Side-chain changes in a nanobody modelled against a cupin protein

The target is a cupin domain-containing protein from Pseudomonadota.

Target sequence: MGPEGGSARLLAGTSGPDMVELWRWEMHPGEVFTSLGHPHGTFELFHVEQGILELCVVDTVTTIGAGNAAVARTDSPHHYANRGDGLLIFTMTVAEPGSL

Starting nanobody, numbered sequentially along the chain: EVQVVESGGGLVQPGGSLRLSCAASGFSFSSSAWRLGWYRQAPGNQHERVAVINSDGSTYYPDSVKGRFTISRDNAKNTGYLQMNSLKSEDTAVYYCATLVVSPRGFFGYYWGQGTQVTVSS

The predicted pose of the binder on its target:
């Protein structure tokens, strides 16, 4: 659970050798979730159902509105943020390659 | 402060055994740890995933260690383990535990330990 009731919930995932996971996120205005980086070669796909997602990977900021999708390499420091004034709902696929 | 710390590395002869521990603090395995993994890195190589245990109890091992390594977690002690049996010289590496955490303090991602050296030589 996030600081103000936000959440990330694992909906489904594989056991390996590649770790592929489907997450559902809910974030309230002002919430930020940060990561120092996932394992080498990890990438994430995003689809925003409601609200506006800010994705920042190192110095690259991407804003994704409802109905839109994006992909990012997330084996570097990054954050997911709700800078808007309404509820953000998005799904996220995380893919961690088994070896590289 | 969220962190994981490895211990249990050392020098061992071929055929020997070691048990590595991964102690977590600042979060709870039972509520926040979605995945515990062990990775190793030999000099000049990329990290290799050697064991995974997911929150549903499912596990993964690559063929290079399958049957020799066993991952487990003890939620009551907030600690993960890697039992390594029948060790070979090619198992020599720094071993890292990493935990995929969703923290109540707005954190999502892997927390990595500092590593513990395992050296297998006669």

Every structure and binding outcome here is computed rather than measured.

The R105Y/F107I mutant's predicted binding underperforms that of the starting design, which stays the parent sequence. Both positions lie in CDR3, where R105 only grazes target P3 and F107 rests on target T34. The mutant cannot be placed reliably on the target, so its contacts cannot tell us which mutation is responsible.

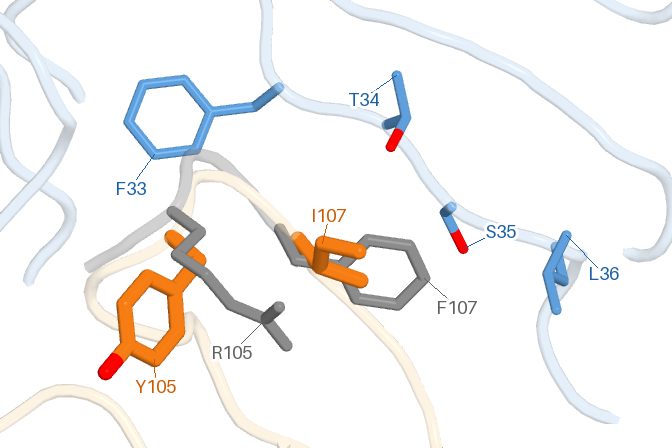
F107I and R105Y near target F33, T34, S35 and L36, with old side chains gray, new ones orange and target residues blue. Each close-up shows one of several predicted models, with close polar atoms joined by dashes; the description keeps to bonds found in a majority of the models.

Y60L with F107Y is flagged for a predicted affinity loss. In the parent sequence, Y60 of CDR2 lies against target G16, P17 and M19, a surface that may suit a flat ring better than a branched leucine. The mutant has no dependable pose, however, and the pair does not separate the two effects.

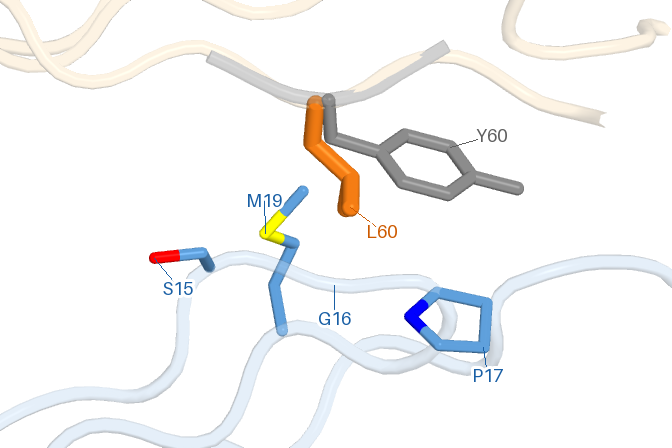
Y60L, overlaid on the parent pose, near target S15, G16, P17 and M19.

Following F108Y, predicted affinity decreases relative to the parent sequence. F108 of CDR3 sits among target W23, W25, H38, Y80 and M92, while its backbone hydrogen-bonds to target T34 and S35. Tyrosine adds only a hydroxyl, yet the pose becomes uncertain, perhaps because a polar group is costly to bury in this largely aromatic pocket.

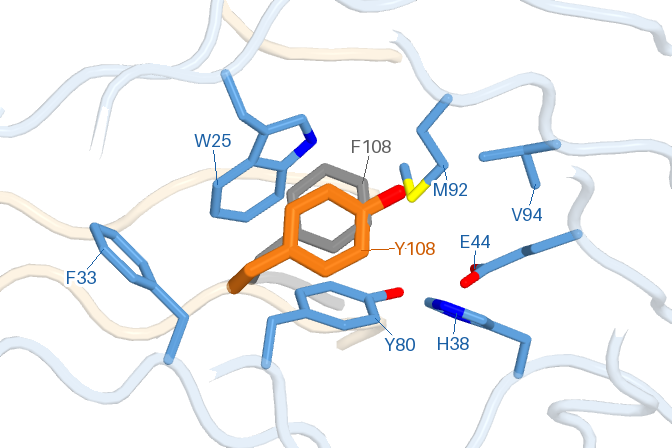
F108Y among target W25, H38, E44, Y80 and M92.

The L100R/F108Y mutant's predicted binding parallels that of the parent sequence, which is kept. In CDR3, L100 leans on target W23, whereas R100 forms salt bridges with target E21 and E96 and a hydrogen bond with target H38. Y108 occupies the pocket but no longer packs against target W23. Since F108Y alone is unfavorable, the arginine appears to offset its cost: a neutral result can hide opposing effects.

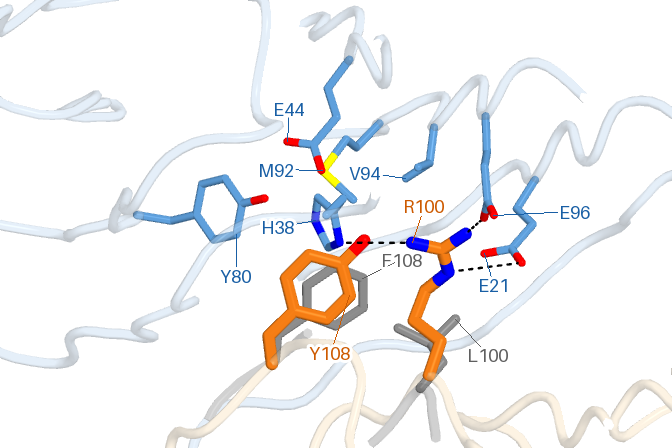
F108Y and L100R near target E21, H38, Y80, M92 and E96.

S58R with L100R brings a predicted affinity gain, and this mutant becomes the parent sequence. R100 again reaches target E21, E96 and H38, now with F108 intact. In CDR2, S58 skims target S15, and R58 finds no lasting partner. Together with the previous mutant, this points to R100 as the likelier contributor, placing a positive charge between acidic side chains that leucine cannot satisfy.

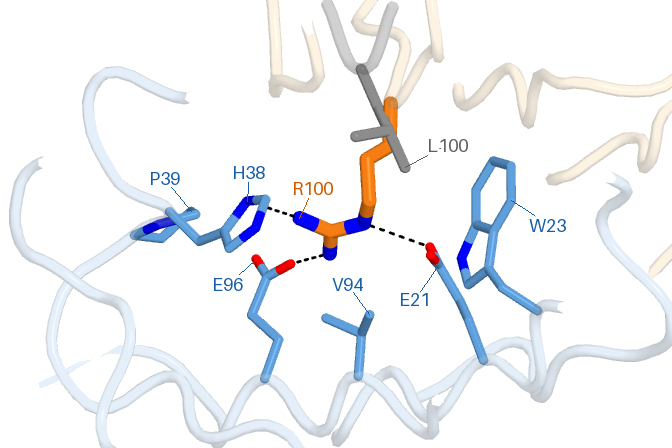
L100R near target E21, W23, H38 and E96.

Modelled affinity decreases sharply following S32N, F107S and F108L. In the parent sequence, S32 of CDR1 makes a backbone hydrogen bond with target L10, F107 brushes target F33 and T34, and F108 fills the pocket. No reliable pose emerges. Removing the pocket's ring is a plausible cause, although the other mutations may contribute.

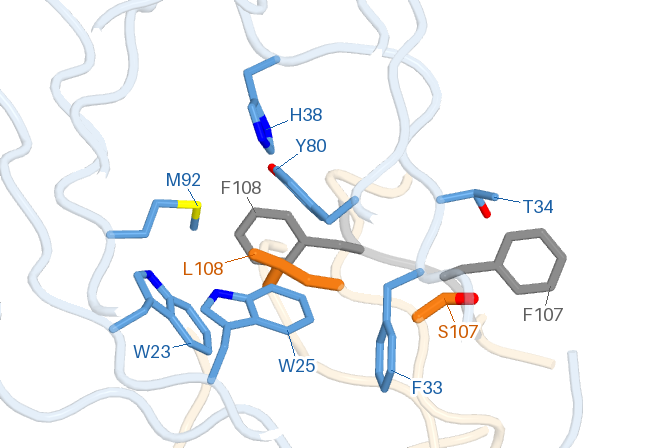
F108L and F107S near target W23, W25, F33, T34 and Y80.

The F108I mutant's predicted binding falls far below that of the parent sequence, and its placement is uncertain. Isoleucine is hydrophobic, but it is smaller than phenylalanine and branches next to the backbone. It probably cannot reproduce the ring's broad contact with target W23, W25 and Y80, suggesting that this pocket selects for shape as well as hydrophobicity.

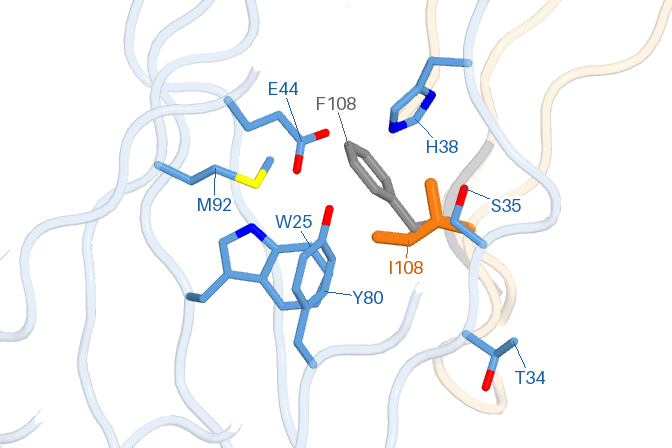
F108I near target W25, T34, S35, H38, Y80 and M92.

A33L registers a predicted affinity gain and joins the parent sequence. In CDR1, alanine scarcely reaches target A8 and W23, while the longer leucine settles against that tryptophan, plausibly filling spare space. Other binder residues adjust too: R35 gains a salt bridge to target E96 and gives up contacts with target G13 and T14, which R58 takes over.

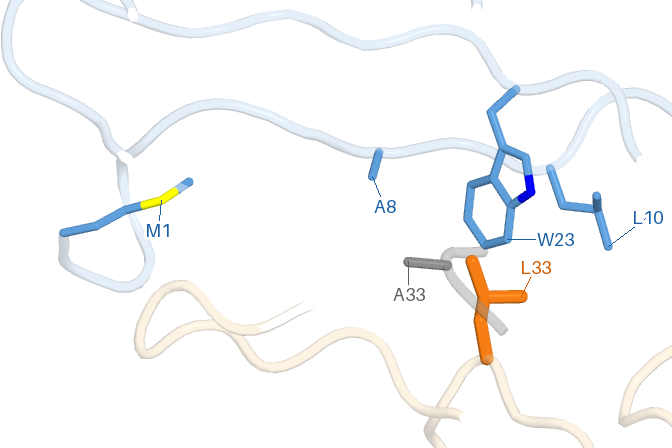
A33L near target M1, A8, L10 and W23.

Following F108I and G109T, predicted affinity drops steeply. G109 of CDR3 lies at the edge of contact with target S35 and H38, and threonine would add bulk and restrict the backbone there. Without a trustworthy pose its role is unclear, since F108I already produces a large loss in the earlier background.

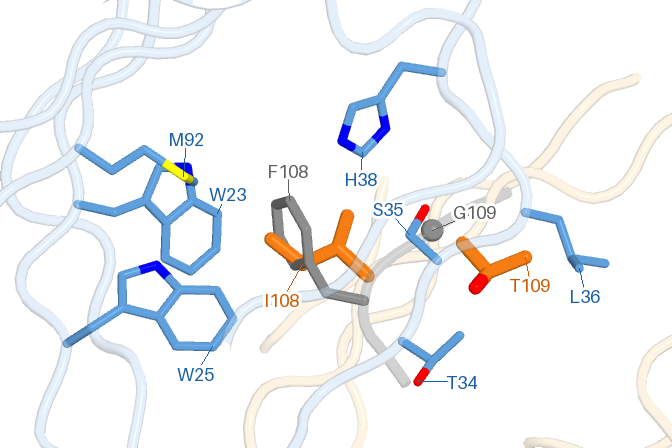
F108I and G109T near target W23, W25, S35, L36 and H38.

The L33F/R58T/R100N mutant is predicted to underperform the parent sequence by a wide margin. It enlarges the residue resting on target W23 and removes arginines that each form a salt bridge with target E21. Short, neutral replacements cannot supply that charge pairing, but the pose is unresolved and the loss cannot be assigned to one mutation.

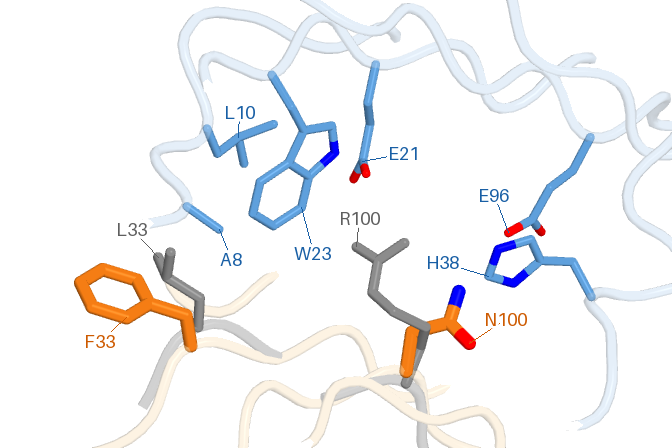
L33F and R100N, overlaid on the parent pose, near target L10, E21, W23 and E96.

L33V, R58F and F108P together are flagged for a large predicted affinity loss. Valine shortens the reach toward target W23, and phenylalanine removes a charge near target E21. Proline lacks both an aromatic ring and a backbone NH, so it could disturb the pocket and the pairing with target T34. These remain inferences, as no convincing complex is obtained.

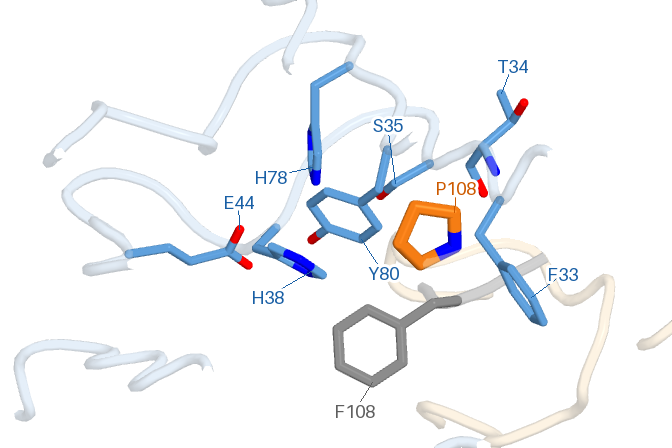
F108P, overlaid on the parent pose, near target F33, T34, S35, H38 and Y80.

Predicted affinity increases following P104T, F107Y and Y110Q, and all three CDR3 mutations enter the parent sequence. Y107 keeps the ring's contacts with target T34 and S35, adding packing against target L36 and a hydrogen bond to its backbone. Q110 preserves the contact with target P39 and the hydrogen bond to target E96, while T104, like the proline, only skims the target's N-terminus. Elsewhere, binder L33 leaves target W23, and binder R35 returns from target E96 to G13 and T14. Y107 offers an appealing explanation, but this mutant does not isolate it.

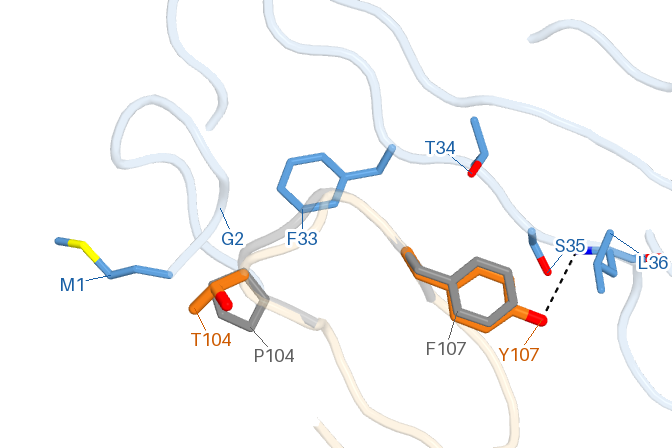
F107Y and P104T near target M1, G2, T34, S35 and L36.

The Y107F/F108Y mutant's modelled binding underperforms that of the parent sequence. In effect, a hydroxyl moves from one ring to the next. F107 loses the hydrogen bond to target L36 and makes only glancing contacts, while Y108 stays in the pocket but loses packing with target V94. Either change could contribute.

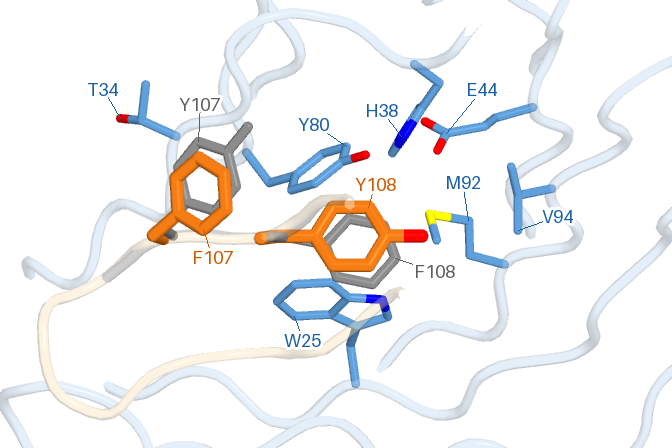
F108Y and Y107F near target W25, T34, H38, Y80 and V94.

R58M reads as neutral for predicted affinity, so the parent sequence keeps its arginine. R58 hydrogen-bonds to the backbone of target G13, whereas methionine just brushes target S15, and the backbone of binder T59 picks up a hydrogen bond to that serine. A charge at position 58 therefore seems dispensable here.

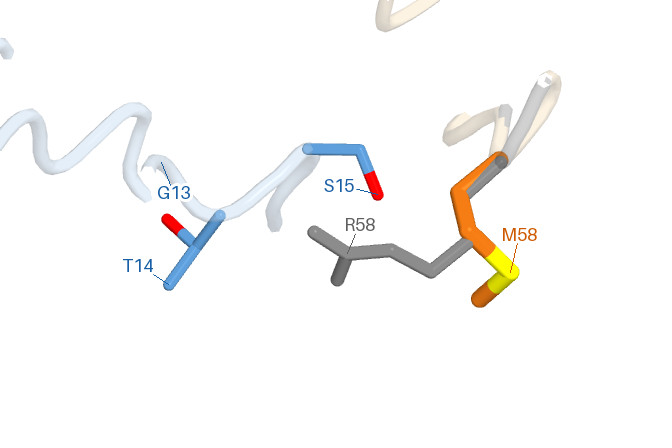
R58M near target G13, T14 and S15.

Following F108Y alone in the current parent sequence, predicted affinity decreases. The backbone bonds to target T34 and S35 survive, but the ring loses target V94. Binder R100 also stops packing against target E21, and binder Y107 loses its hydrogen bond to target L36. Accommodating the hydroxyl seems to unsettle neighboring interactions.

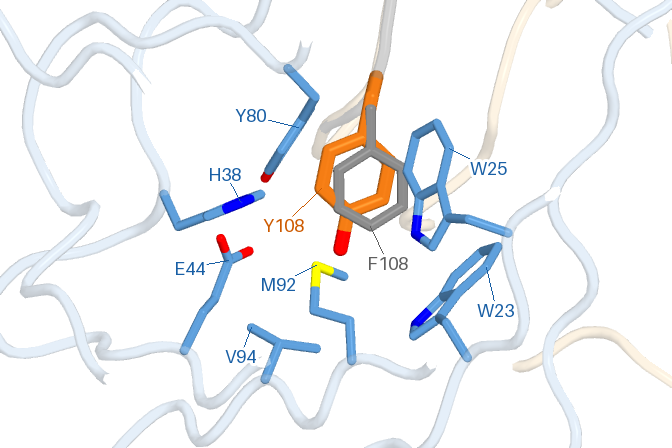
F108Y among target W23, W25, H38, E44, Y80 and V94.

The L33G/V102I mutant's predicted binding trails the parent sequence by a long way. L33, now resting on target L10 and L11, gives way to a glycine that hardly touches the target, and nearby binder R35 loses contacts with target G13, T14 and M19 while gaining a salt bridge to target E96. In CDR3, I102 meets target A8, W25 and F33 just as valine does. The contacts cast more suspicion on L33G, though neither mutation is tested alone.

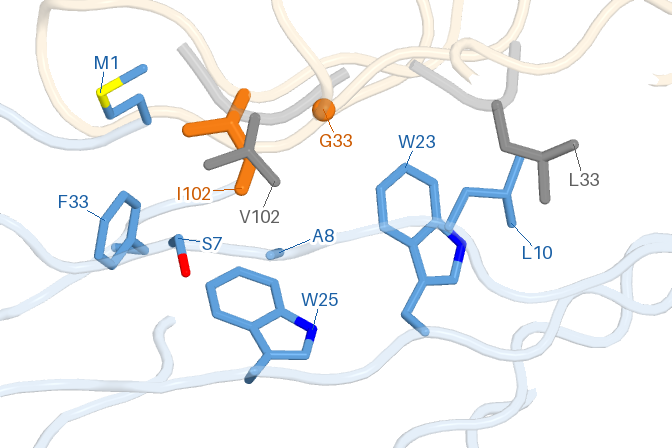
V102I and L33G near target A8, L10, W23, W25 and F33.

R100W carries a large predicted affinity loss. Arginine lies along target W23 and V94 while its charged tip engages target E21, E96 and H38. Tryptophan is rigid, bulky and neutral, so it probably suits neither the space nor the charge, and the mutant has no well-defined pose.

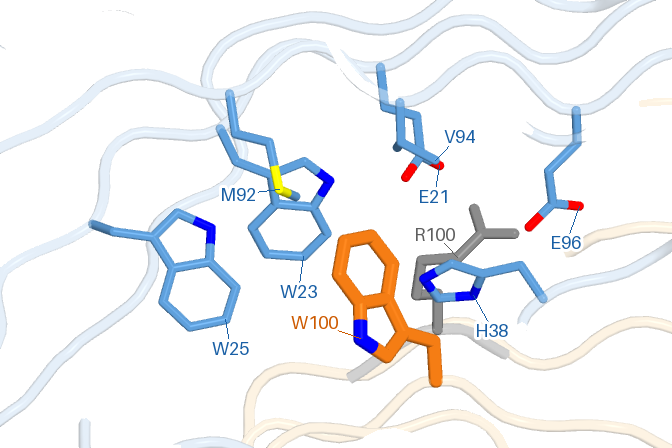
R100W near target E21, W23, H38, V94 and E96.

Computed affinity decreases greatly following Y60L. Tyrosine covers the target's S15, G16 and P17 loop, whereas leucine makes only faint contact with target G13. The binder shifts, its R35 losing target G13 and M19 and its framework Y39 losing a hydrogen bond to target E96. The ring may thus help position the whole nanobody.

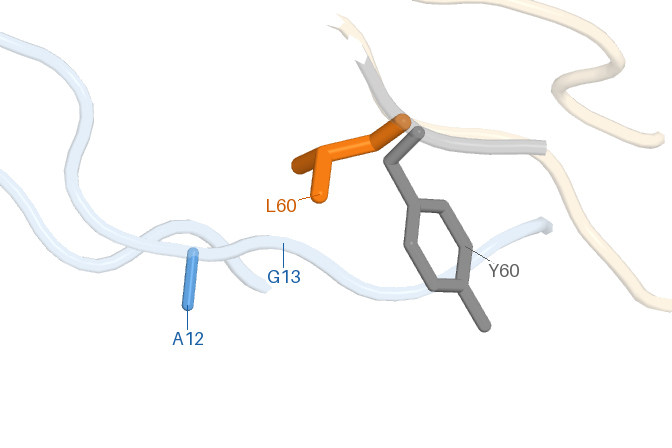
Y60L near target A12 and G13, with the parent binder overlaid on the mutant pose.

The R100Y mutant's predicted binding is far weaker than that of the parent sequence, and it cannot be placed with confidence. Tyrosine can donate a hydrogen bond, but it cannot replace the salt bridges to target E21 and E96. As with leucine and tryptophan here, the missing charge is a likely weakness.

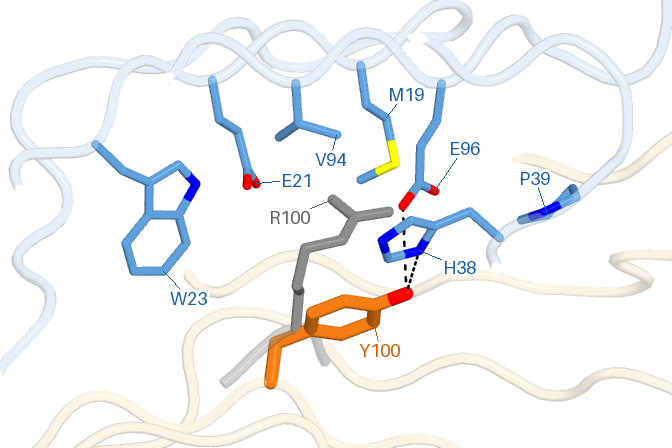
R100Y near target E21, W23, H38, V94 and E96.

The best design in this ranked series carries A33L, S58R, L100R, P104T, F107Y and Y110Q. Its predicted binding is far better than that of the starting nanobody, and its interface is modelled with confidence.

Final sequence: EVQVVESGGGLVQPGGSLRLSCAASGFSFSSSLWRLGWYRQAPGNQHERVAVINSDGRTYYPDSVKGRFTISRDNAKNTGYLQMNSLKSEDTAVYYCATRVVSTRGYFGQYWGQGTQVTVSS

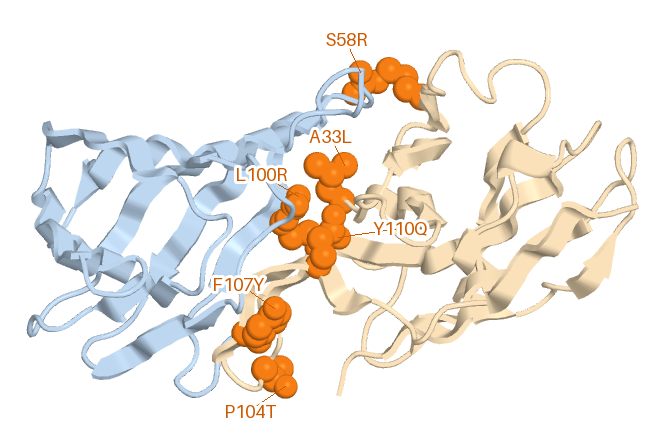
The whole final complex, with the target pale blue, the binder pale orange and side chains that differ from the start as orange spheres.

The predictions favor an interface carried by binder positions 108, 100 and 60. Position 108 is best served by phenylalanine in the target's aromatic pocket, with its backbone bonded to target T34 and S35. Position 100 favors arginine, long and positive enough to bridge target E21 and E96. Position 60 favors tyrosine against the target's S15 to P17 loop.

Around these, the models prefer leucine to alanine at binder position 33, and favor Y107 in combination with T104 and Q110. Binder R35 and R49 also pair with the target's glutamates, although neither is varied, while position 58 accepts arginine or methionine. The predictions argue against a hydroxyl or an aliphatic side chain at 108, a neutral residue at 100, leucine at 60 and, less certainly, glycine at 33.